# Fitting a nanobody to a Herbaspirillum monooxygenase

How does a binder cover a patch that is partly oily and partly charged? This site, on an antibiotic biosynthesis monooxygenase from an unclassified Herbaspirillum, set hydrophobic strand residues beside a helix carrying both aromatic and charged side chains. Burying nonpolar surface is usually favorable, but burying a charge without a partner is costly.

Target sequence: MQKILISYSTRPERADENADLIRDVFDELRKTAPEGLRYMALRAANGQFFHFLQAPEGVEPFAQSEAFASFQWDIRTRLLAPAQRLDVTVVGSYGMTDDDS

Starting nanobody: QVQLVESGGGLVQAGGSLRLSCAASGSTVSKYDVGWYRQAPGKQRELVAVINRGGSIFYADSVEGRSTISSDNAKNTVYLQLSSLKPEDTAVYYCNADKNGILSMRPDDDYWGQGTQVTVSS

The two are predicted to dock like this:
């Protein structure tokens, strides 16, 4: 299992659009239910977004995702600077599956 | 491995034009989303223009109407034509090639060139 954290800040006027596109990705995931993917997306009040993903090695979880293609289509125009990507290890986790409201 | 070399920068007077080139080697440029970014001293690197693998083109608001991005796959090169240049366009311009997209699980390779300086004098 590989784990990554992606972070970026959007232009303020593009933040709601970015979040809506992400919600469409999650709506699609609830229907397709891909095996082995764990994914959480977060939006901070200052327009910063974080994506935490876990997937099996060598698997690209969004390769056939129409919603993700729409999210990614013009994302570079929404960002203030290039996104940062980190490979991560989990130091601890508590109650994360129950935070979905 | 992809290597990117920018060229075409220089000193130009306000209102002038420059054509920047990003020559790629080690792979074909058509396999990547290719973007031009710029960075002025003390500022973050910002998008100027991008051409995606499918040929879709996007421009930053700050250069829309004053720039044209294009590719020549036979020469394995992406171009950025800048016109109506202003002193605020002064920056180092970087080419970027990205294959896997923002949420790819592969530890991938943002390929960046070393940059070419553009200086616009008033």

The structures and outcomes here all came from computer prediction, not experiment. Residues are numbered sequentially along each chain, without an antibody numbering scheme.

At the start, the binder's CDR3 laid Ile102, Leu103 and Met105 against the target's hydrophobic surface. Its Asp33 and Asp98 formed salt bridges with target Arg76, and its CDR2 rested on the helix around target Trp73. Each design was made from the best so far, called the parent, and replaced it only when predicted to bind better.

## S56Y and M105F

The pair S56Y and M105F was predicted to weaken binding. In CDR2, Tyr56 touched target Trp73 as serine had. In CDR3, Phe105 spread onto target Lys3, Leu53 and Gln54 but lacked methionine's backbone hydrogen bonds to Gln2 and Glu60. Binder Phe58 also left target Trp73 and Asp74, so the extra bulk may have shifted the fit.

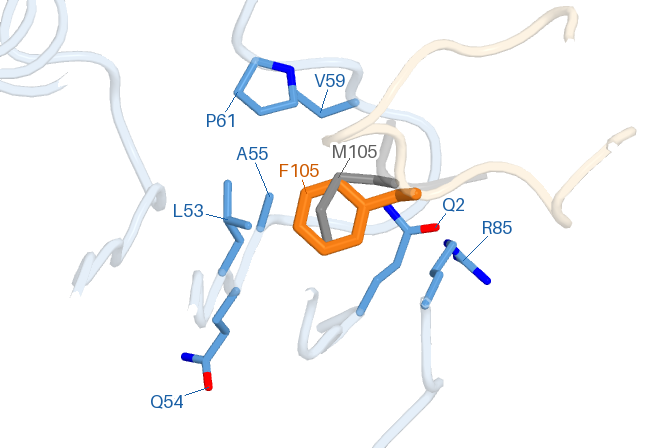
M105F near target Gln2, Leu53, Ala55 and Pro61, with the old side chain gray, the new one orange and target residues blue. Each close-up shows one of several predicted models, with close polar atoms joined by dashes; the discussion ignores those that don't recur across predictions.

## M105A

M105A alone probably left the binder holding far less tightly. Met105 had lain against target Gln2, Ile4, Ala55 and Pro61, and with alanine the complex could not be modelled reliably. In this parent, the loop seemed to depend on methionine's reach.

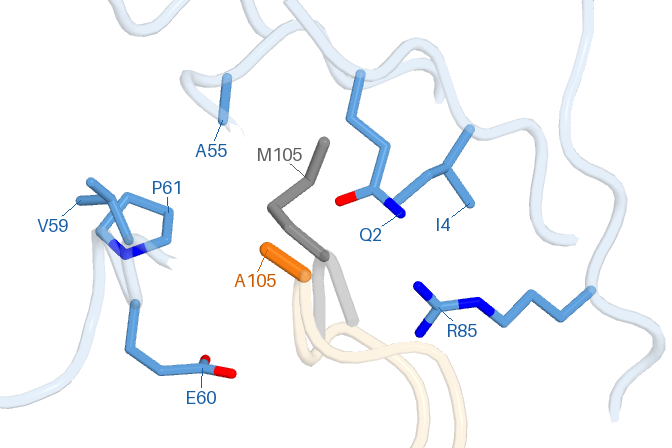
M105A beside target Gln2, Ile4, Ala55 and Pro61.

## L103G

For L103G, the prediction was much looser binding. Leu103 had nestled among target Ile6, Tyr39, His51, Leu53, Phe62 and Phe68, while the glycine design found no dependable placement. Glycine would leave that largely hydrophobic pocket empty and make the loop more flexible.

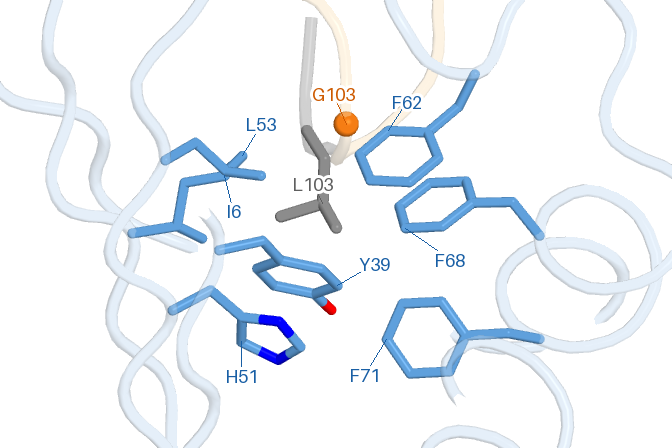
L103G among target Ile6, Tyr39, His51, Leu53, Phe62 and Phe68.

## I102V and R106K

Together, the CDR3 substitutions I102V and R106K tended to worsen modelled binding. Valine, a carbon shorter, kept target Ile75 and the backbone bond to Gln72 but lost Ile6, Tyr8, Phe68 and Ala83. Lys106 kept its backbone bond to target Glu60 and added one to Arg85. Binder Leu103 gained target Phe71 but slipped from Leu53 and Phe62, suggesting a looser fit for this combination.

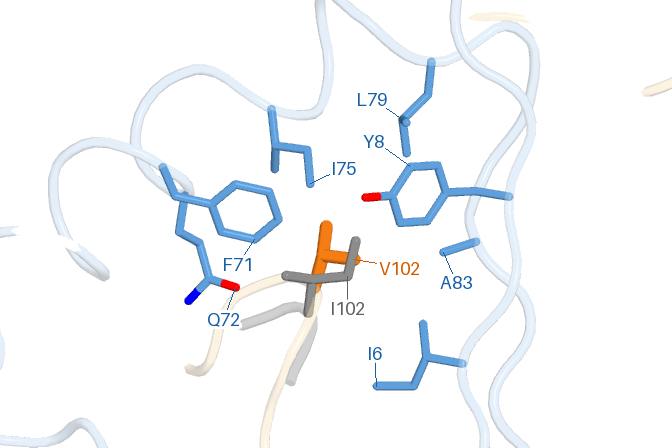
I102V near target Ile6, Tyr8, Gln72, Ile75 and Ala83.

## F58Y and G101Y

Affinity probably fell with F58Y and G101Y. Tyr58 retained phenylalanine's contacts with target Trp73, Asp74 and Thr77. In CDR3, Tyr101 leaned on target Phe68 and Gln72, where glycine had only grazed Gln72. Farther off, the binder's Gln44 and Val50 lost target Ala81 and Arg76 respectively, so the local gain may have disturbed the wider interface.

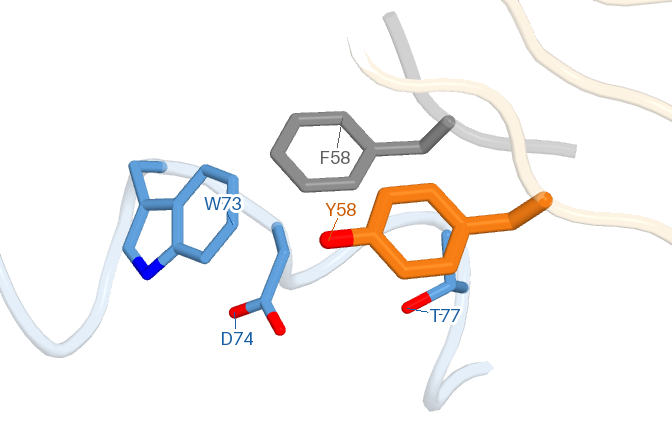
F58Y beside target Trp73, Asp74 and Thr77.

## F58W and R106K

The design with F58W and R106K was likely a looser binder than the parent. Trp58 kept only target Thr77, perhaps because the larger ring sat poorly on the helix. Lys106 again bonded through its backbone to target Glu60 and Arg85. Target Arg76 gained a hydrogen bond from binder Asn96 but lost its salt bridge with Asp33, possibly a poor trade.

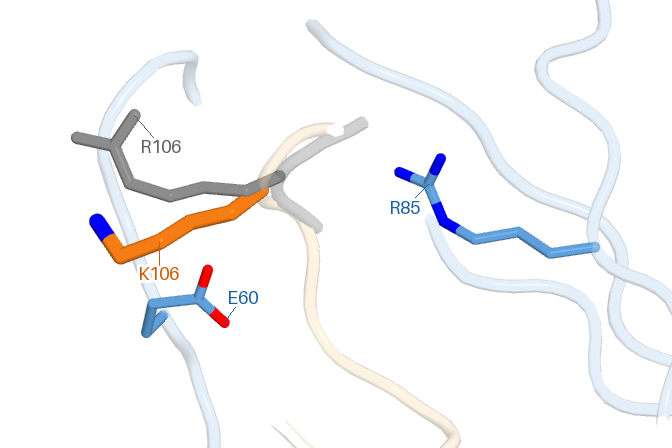
R106K beside target Glu60 and Arg85.

## S104K

S104K lowered the predicted affinity. Ser104, in CDR3, had hydrogen-bonded to target Glu60, whereas lysine kept only the backbone bond to Arg85. Despite its complementary charge, lysine made no salt bridge with Glu60, and the nearby arginine may have repelled it.

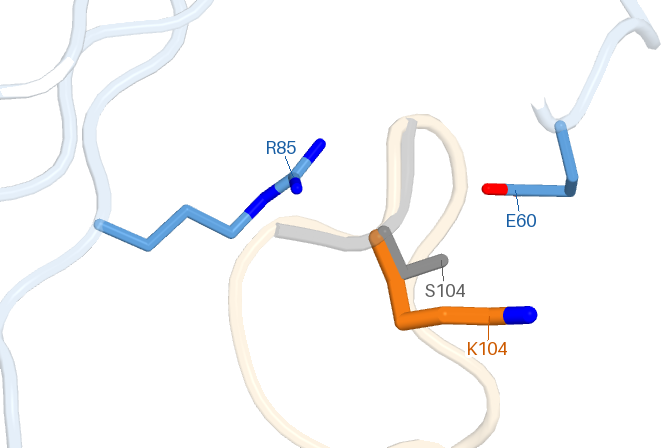
S104K beside target Glu60 and Arg85.

## L103M and S104M

With L103M and S104M, the binder probably held less tightly. Met103 kept most of leucine's pocket but missed target Phe62, and Met104 could not supply serine's hydrogen bond to target Glu60. Ordering these flexible side chains may also have carried a cost.

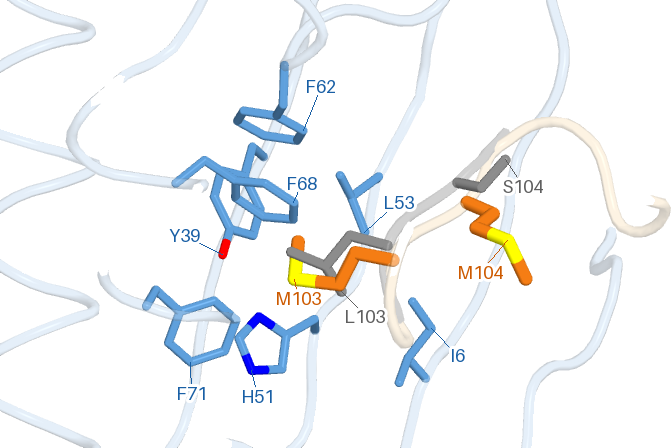
L103M and S104M with target Ile6, His51, Leu53, Phe62 and Phe68.

## L103T and R106H

The forecast for L103T with R106H was weaker binding. Thr103 kept target Ile6, Leu53 and Phe68 but lost Tyr39, His51 and Phe62, and its hydroxyl probably suited the oily pocket poorly. His106 still touched target Glu60, although the hydrogen bonds to it from binder positions 104 to 106 were gone.

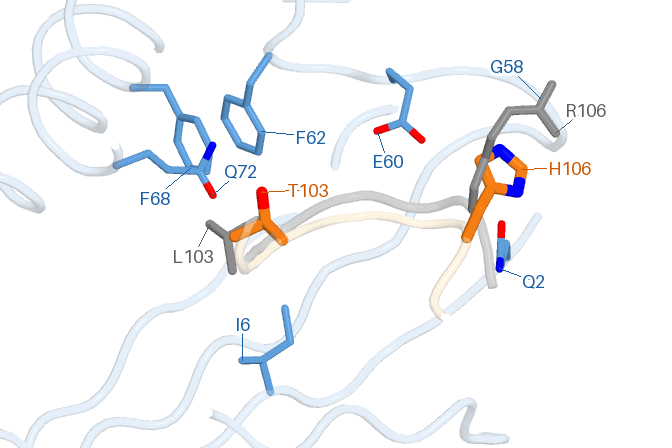
L103T and R106H near target Ile6, Glu60, Phe62 and Phe68.

## D110N

D110N improved predicted binding and became the parent. Neither aspartate nor asparagine at this CDR3 position touched the target consistently, while binder Ile102 exchanged target Phe68 for Gln72. The contacts did not explain the gain, though removing a negative charge might have altered the loop's preferred shape.

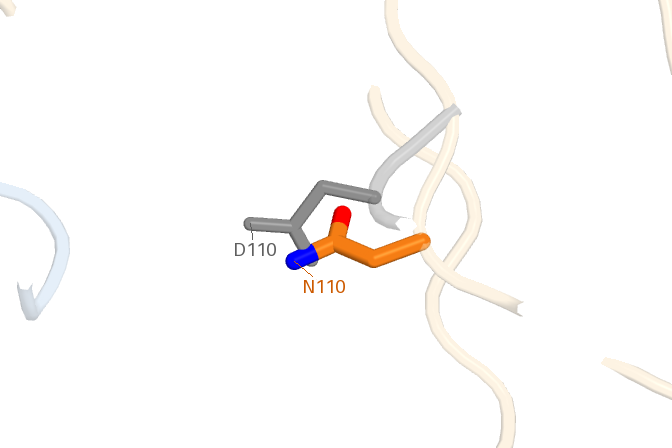
D110N, with no target residue close enough to be drawn.

## L103H and M105S

L103H plus M105S probably made binding far weaker. The parent's leucine and methionine had covered the surface around target Ile4, Ile6, Leu53 and Phe68, and the new design yielded no trustworthy arrangement. Polar replacements would be costly to bury there, though their separate effects were unknown.

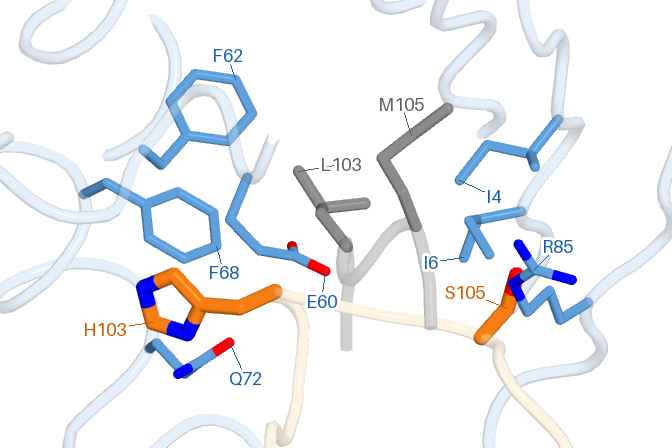
L103H and M105S laid onto the earlier design's pose, near target Ile4, Ile6, Phe62 and Phe68.

## F58L

The F58L design was likely on par with the parent and was not kept. Leucine touched target Trp73, Asp74 and Thr77 just as phenylalanine had, and binder Asn52 gained a hydrogen bond to target Arg76. This stretch of helix apparently did not require an aromatic partner.

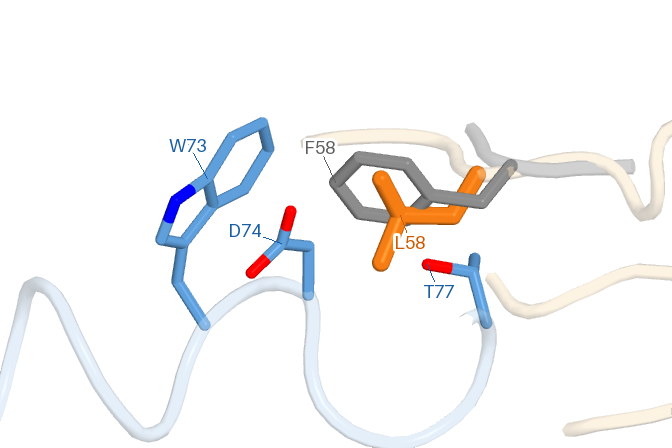
F58L against target Trp73, Asp74 and Thr77.

## D98S and I102T

Combining D98S and I102T sharply reduced expected binding, and the model could not place the binder with confidence. Serine could not replace Asp98's salt bridge to target Arg76. Threonine brought a hydroxyl to where Ile102 had met target Ile6, Tyr8, Ile75 and Ala83. Either change could have been responsible.

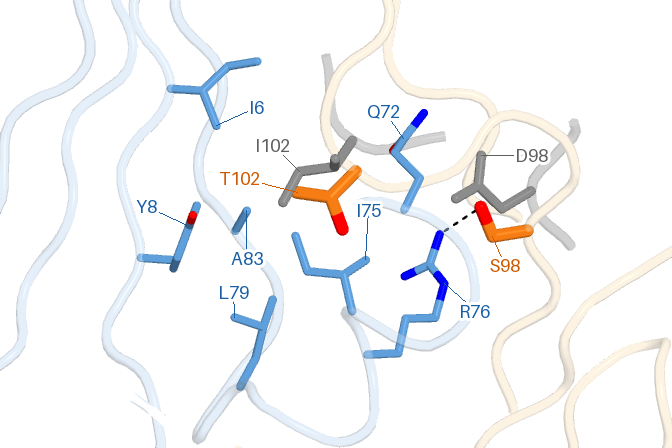
D98S and I102T near target Ile6, Tyr8, Ile75 and Arg76.

## L103F and M105L

L103F with M105L probably loosened the binder's grip. Phe103 traded target Phe62 for Phe71, while Leu105 kept Ile4 and Pro61 but lost Ala55 and the backbone bonds to Glu60 and Arg85. Binder Ile102 also left target Ile6 and Gln72, hinting that the ring crowded its neighbor.

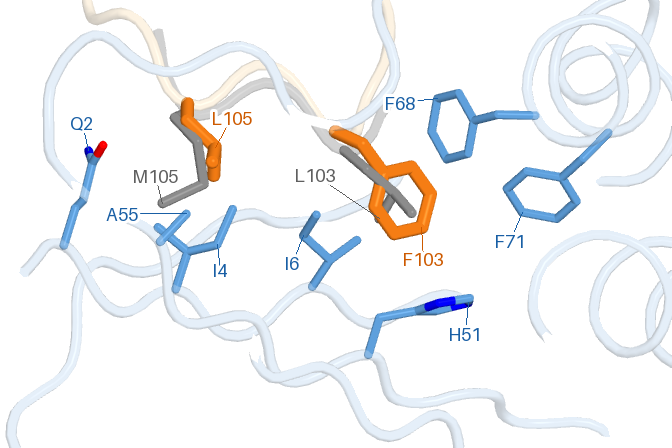
L103F and M105L near target Ile4, Ile6, His51, Phe68 and Phe71.

## I102V and L103V

The design carrying I102V and L103V was predicted to bind more tightly, and both substitutions were carried forward. Val102 touched only target Ile75 and Arg76. Val103 took over the backbone bond to target Gln72, kept Ile6, His51 and Phe68, and gained Phe71 while losing Leu53 and Phe62.

Binder Met105 now reached target Leu53, and the loop's hydrogen bonds to Glu60 disappeared. Since I102V had fared worse alongside R106K, the paired valines may have let the loop settle differently, with Glu60 mattering less.

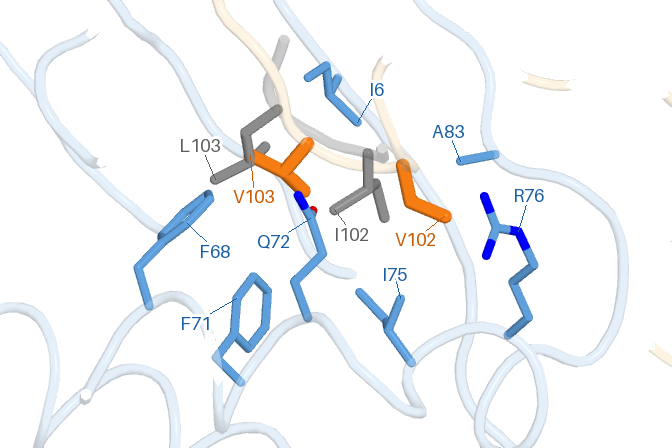
I102V and L103V near target Ile6, Phe68, Phe71, Gln72, Ile75 and Arg76.

## F58W and V102A

F58W and V102A together greatly weakened modelled binding. Trp58 again held only target Thr77, giving up Trp73 and Asp74. Ala102 kept target Ile75 and made a backbone bond to Gln72, but lost Arg76. Both changes thinned the coverage of the helix, a plausible source of the drop.

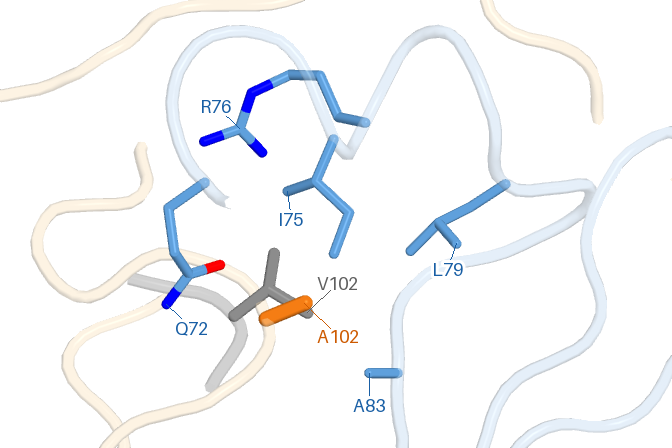
V102A beside target Gln72, Ile75 and Arg76.

## G101D and V102T

Binding was probably far weaker with G101D and V102T. Asp101 pressed on target Gln72, which glycine had only brushed, but formed no salt bridge. Thr102 touched target Tyr8 and Ile75 and bonded to Gln72 through its backbone, yet lost Arg76, as did binder Leu47. Stripping water from the new polar groups may have cost more than their contacts returned.

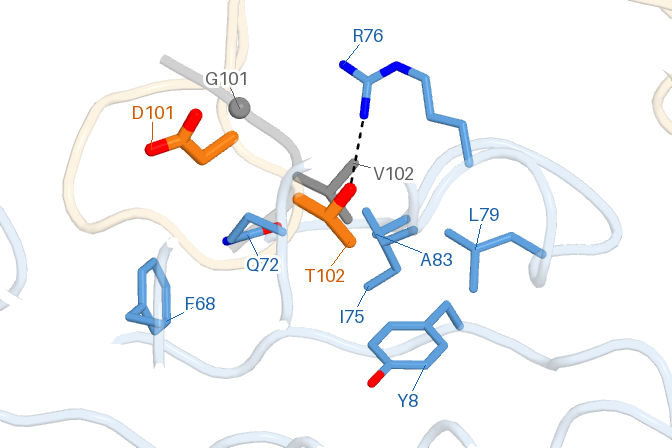
G101D and V102T near target Tyr8, Gln72, Ile75 and Arg76.

## F58L and M105A

With F58L and M105A, the binder was likely tighter than the parent, and both were kept. Leu58 preserved the contacts with target Trp73, Asp74 and Thr77. Ala105 touched only target Leu53 and Pro61, shedding methionine's other contacts, while binder Val103 gained Leu53.

M105A had been strongly unfavorable in the starting design, and F58L neutral in an earlier parent. Perhaps the reseated valine loop no longer needed a long side chain at 105, but neither substitution was tested alone in this background.

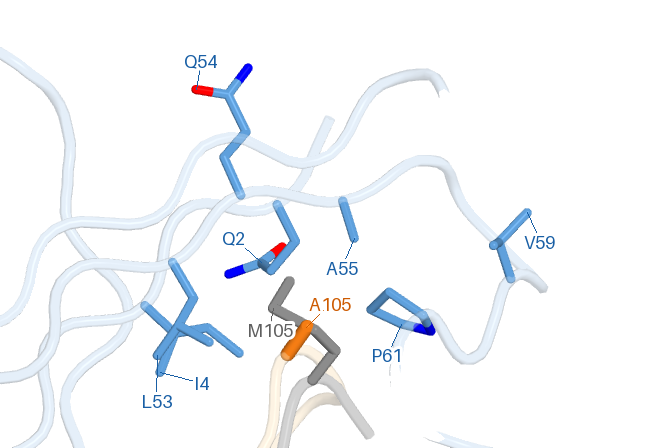
M105A near target Ile4, Leu53, Ala55 and Pro61.

## What the predictions favor at this site

The best design combined F58L, I102V, L103V, M105A and D110N. It was predicted to bind far better than the start, with a confidently modelled interface.

Final nanobody: QVQLVESGGGLVQAGGSLRLSCAASGSTVSKYDVGWYRQAPGKQRELVAVINRGGSILYADSVEGRSTISSDNAKNTVYLQLSSLKPEDTAVYYCNADKNGVVSARPDDNYWGQGTQVTVSS

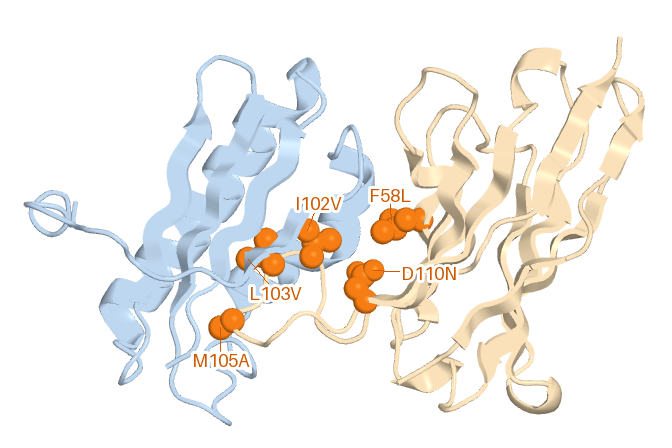
The whole final complex, with the target pale blue, the binder pale orange and side chains that differ from the start as orange spheres.

The predictions favored compact, nonpolar side chains at binder positions 102 and 103, best as paired valines, facing target Ile75 and the pocket around Ile6, Leu53, Phe68 and Phe71. Position 105 depended on context: methionine suited the starting loop, whereas alanine appeared in the best design alongside the valines and Leu58.

Along the target's helix, leucine or phenylalanine at binder position 58 covered Trp73, Asp74 and Thr77. The best design also kept Asp33 and Asp98 paired with target Arg76, and framework Tyr37 and Trp112 against target Pro82, though none was tested alone. Asparagine was preferred to aspartate at 110, for unclear reasons.

The models argued against glycine at 103 and lysine at 104. With less certainty, because the substitutions came in pairs, they disfavored polar residues at 102 or 103, alanine at 102, phenylalanine or methionine at 103, tryptophan at 58, and replacing Gly101 or Arg106. Overall, they favored CDR3 side chains that fitted well together, even where those touched less of the target.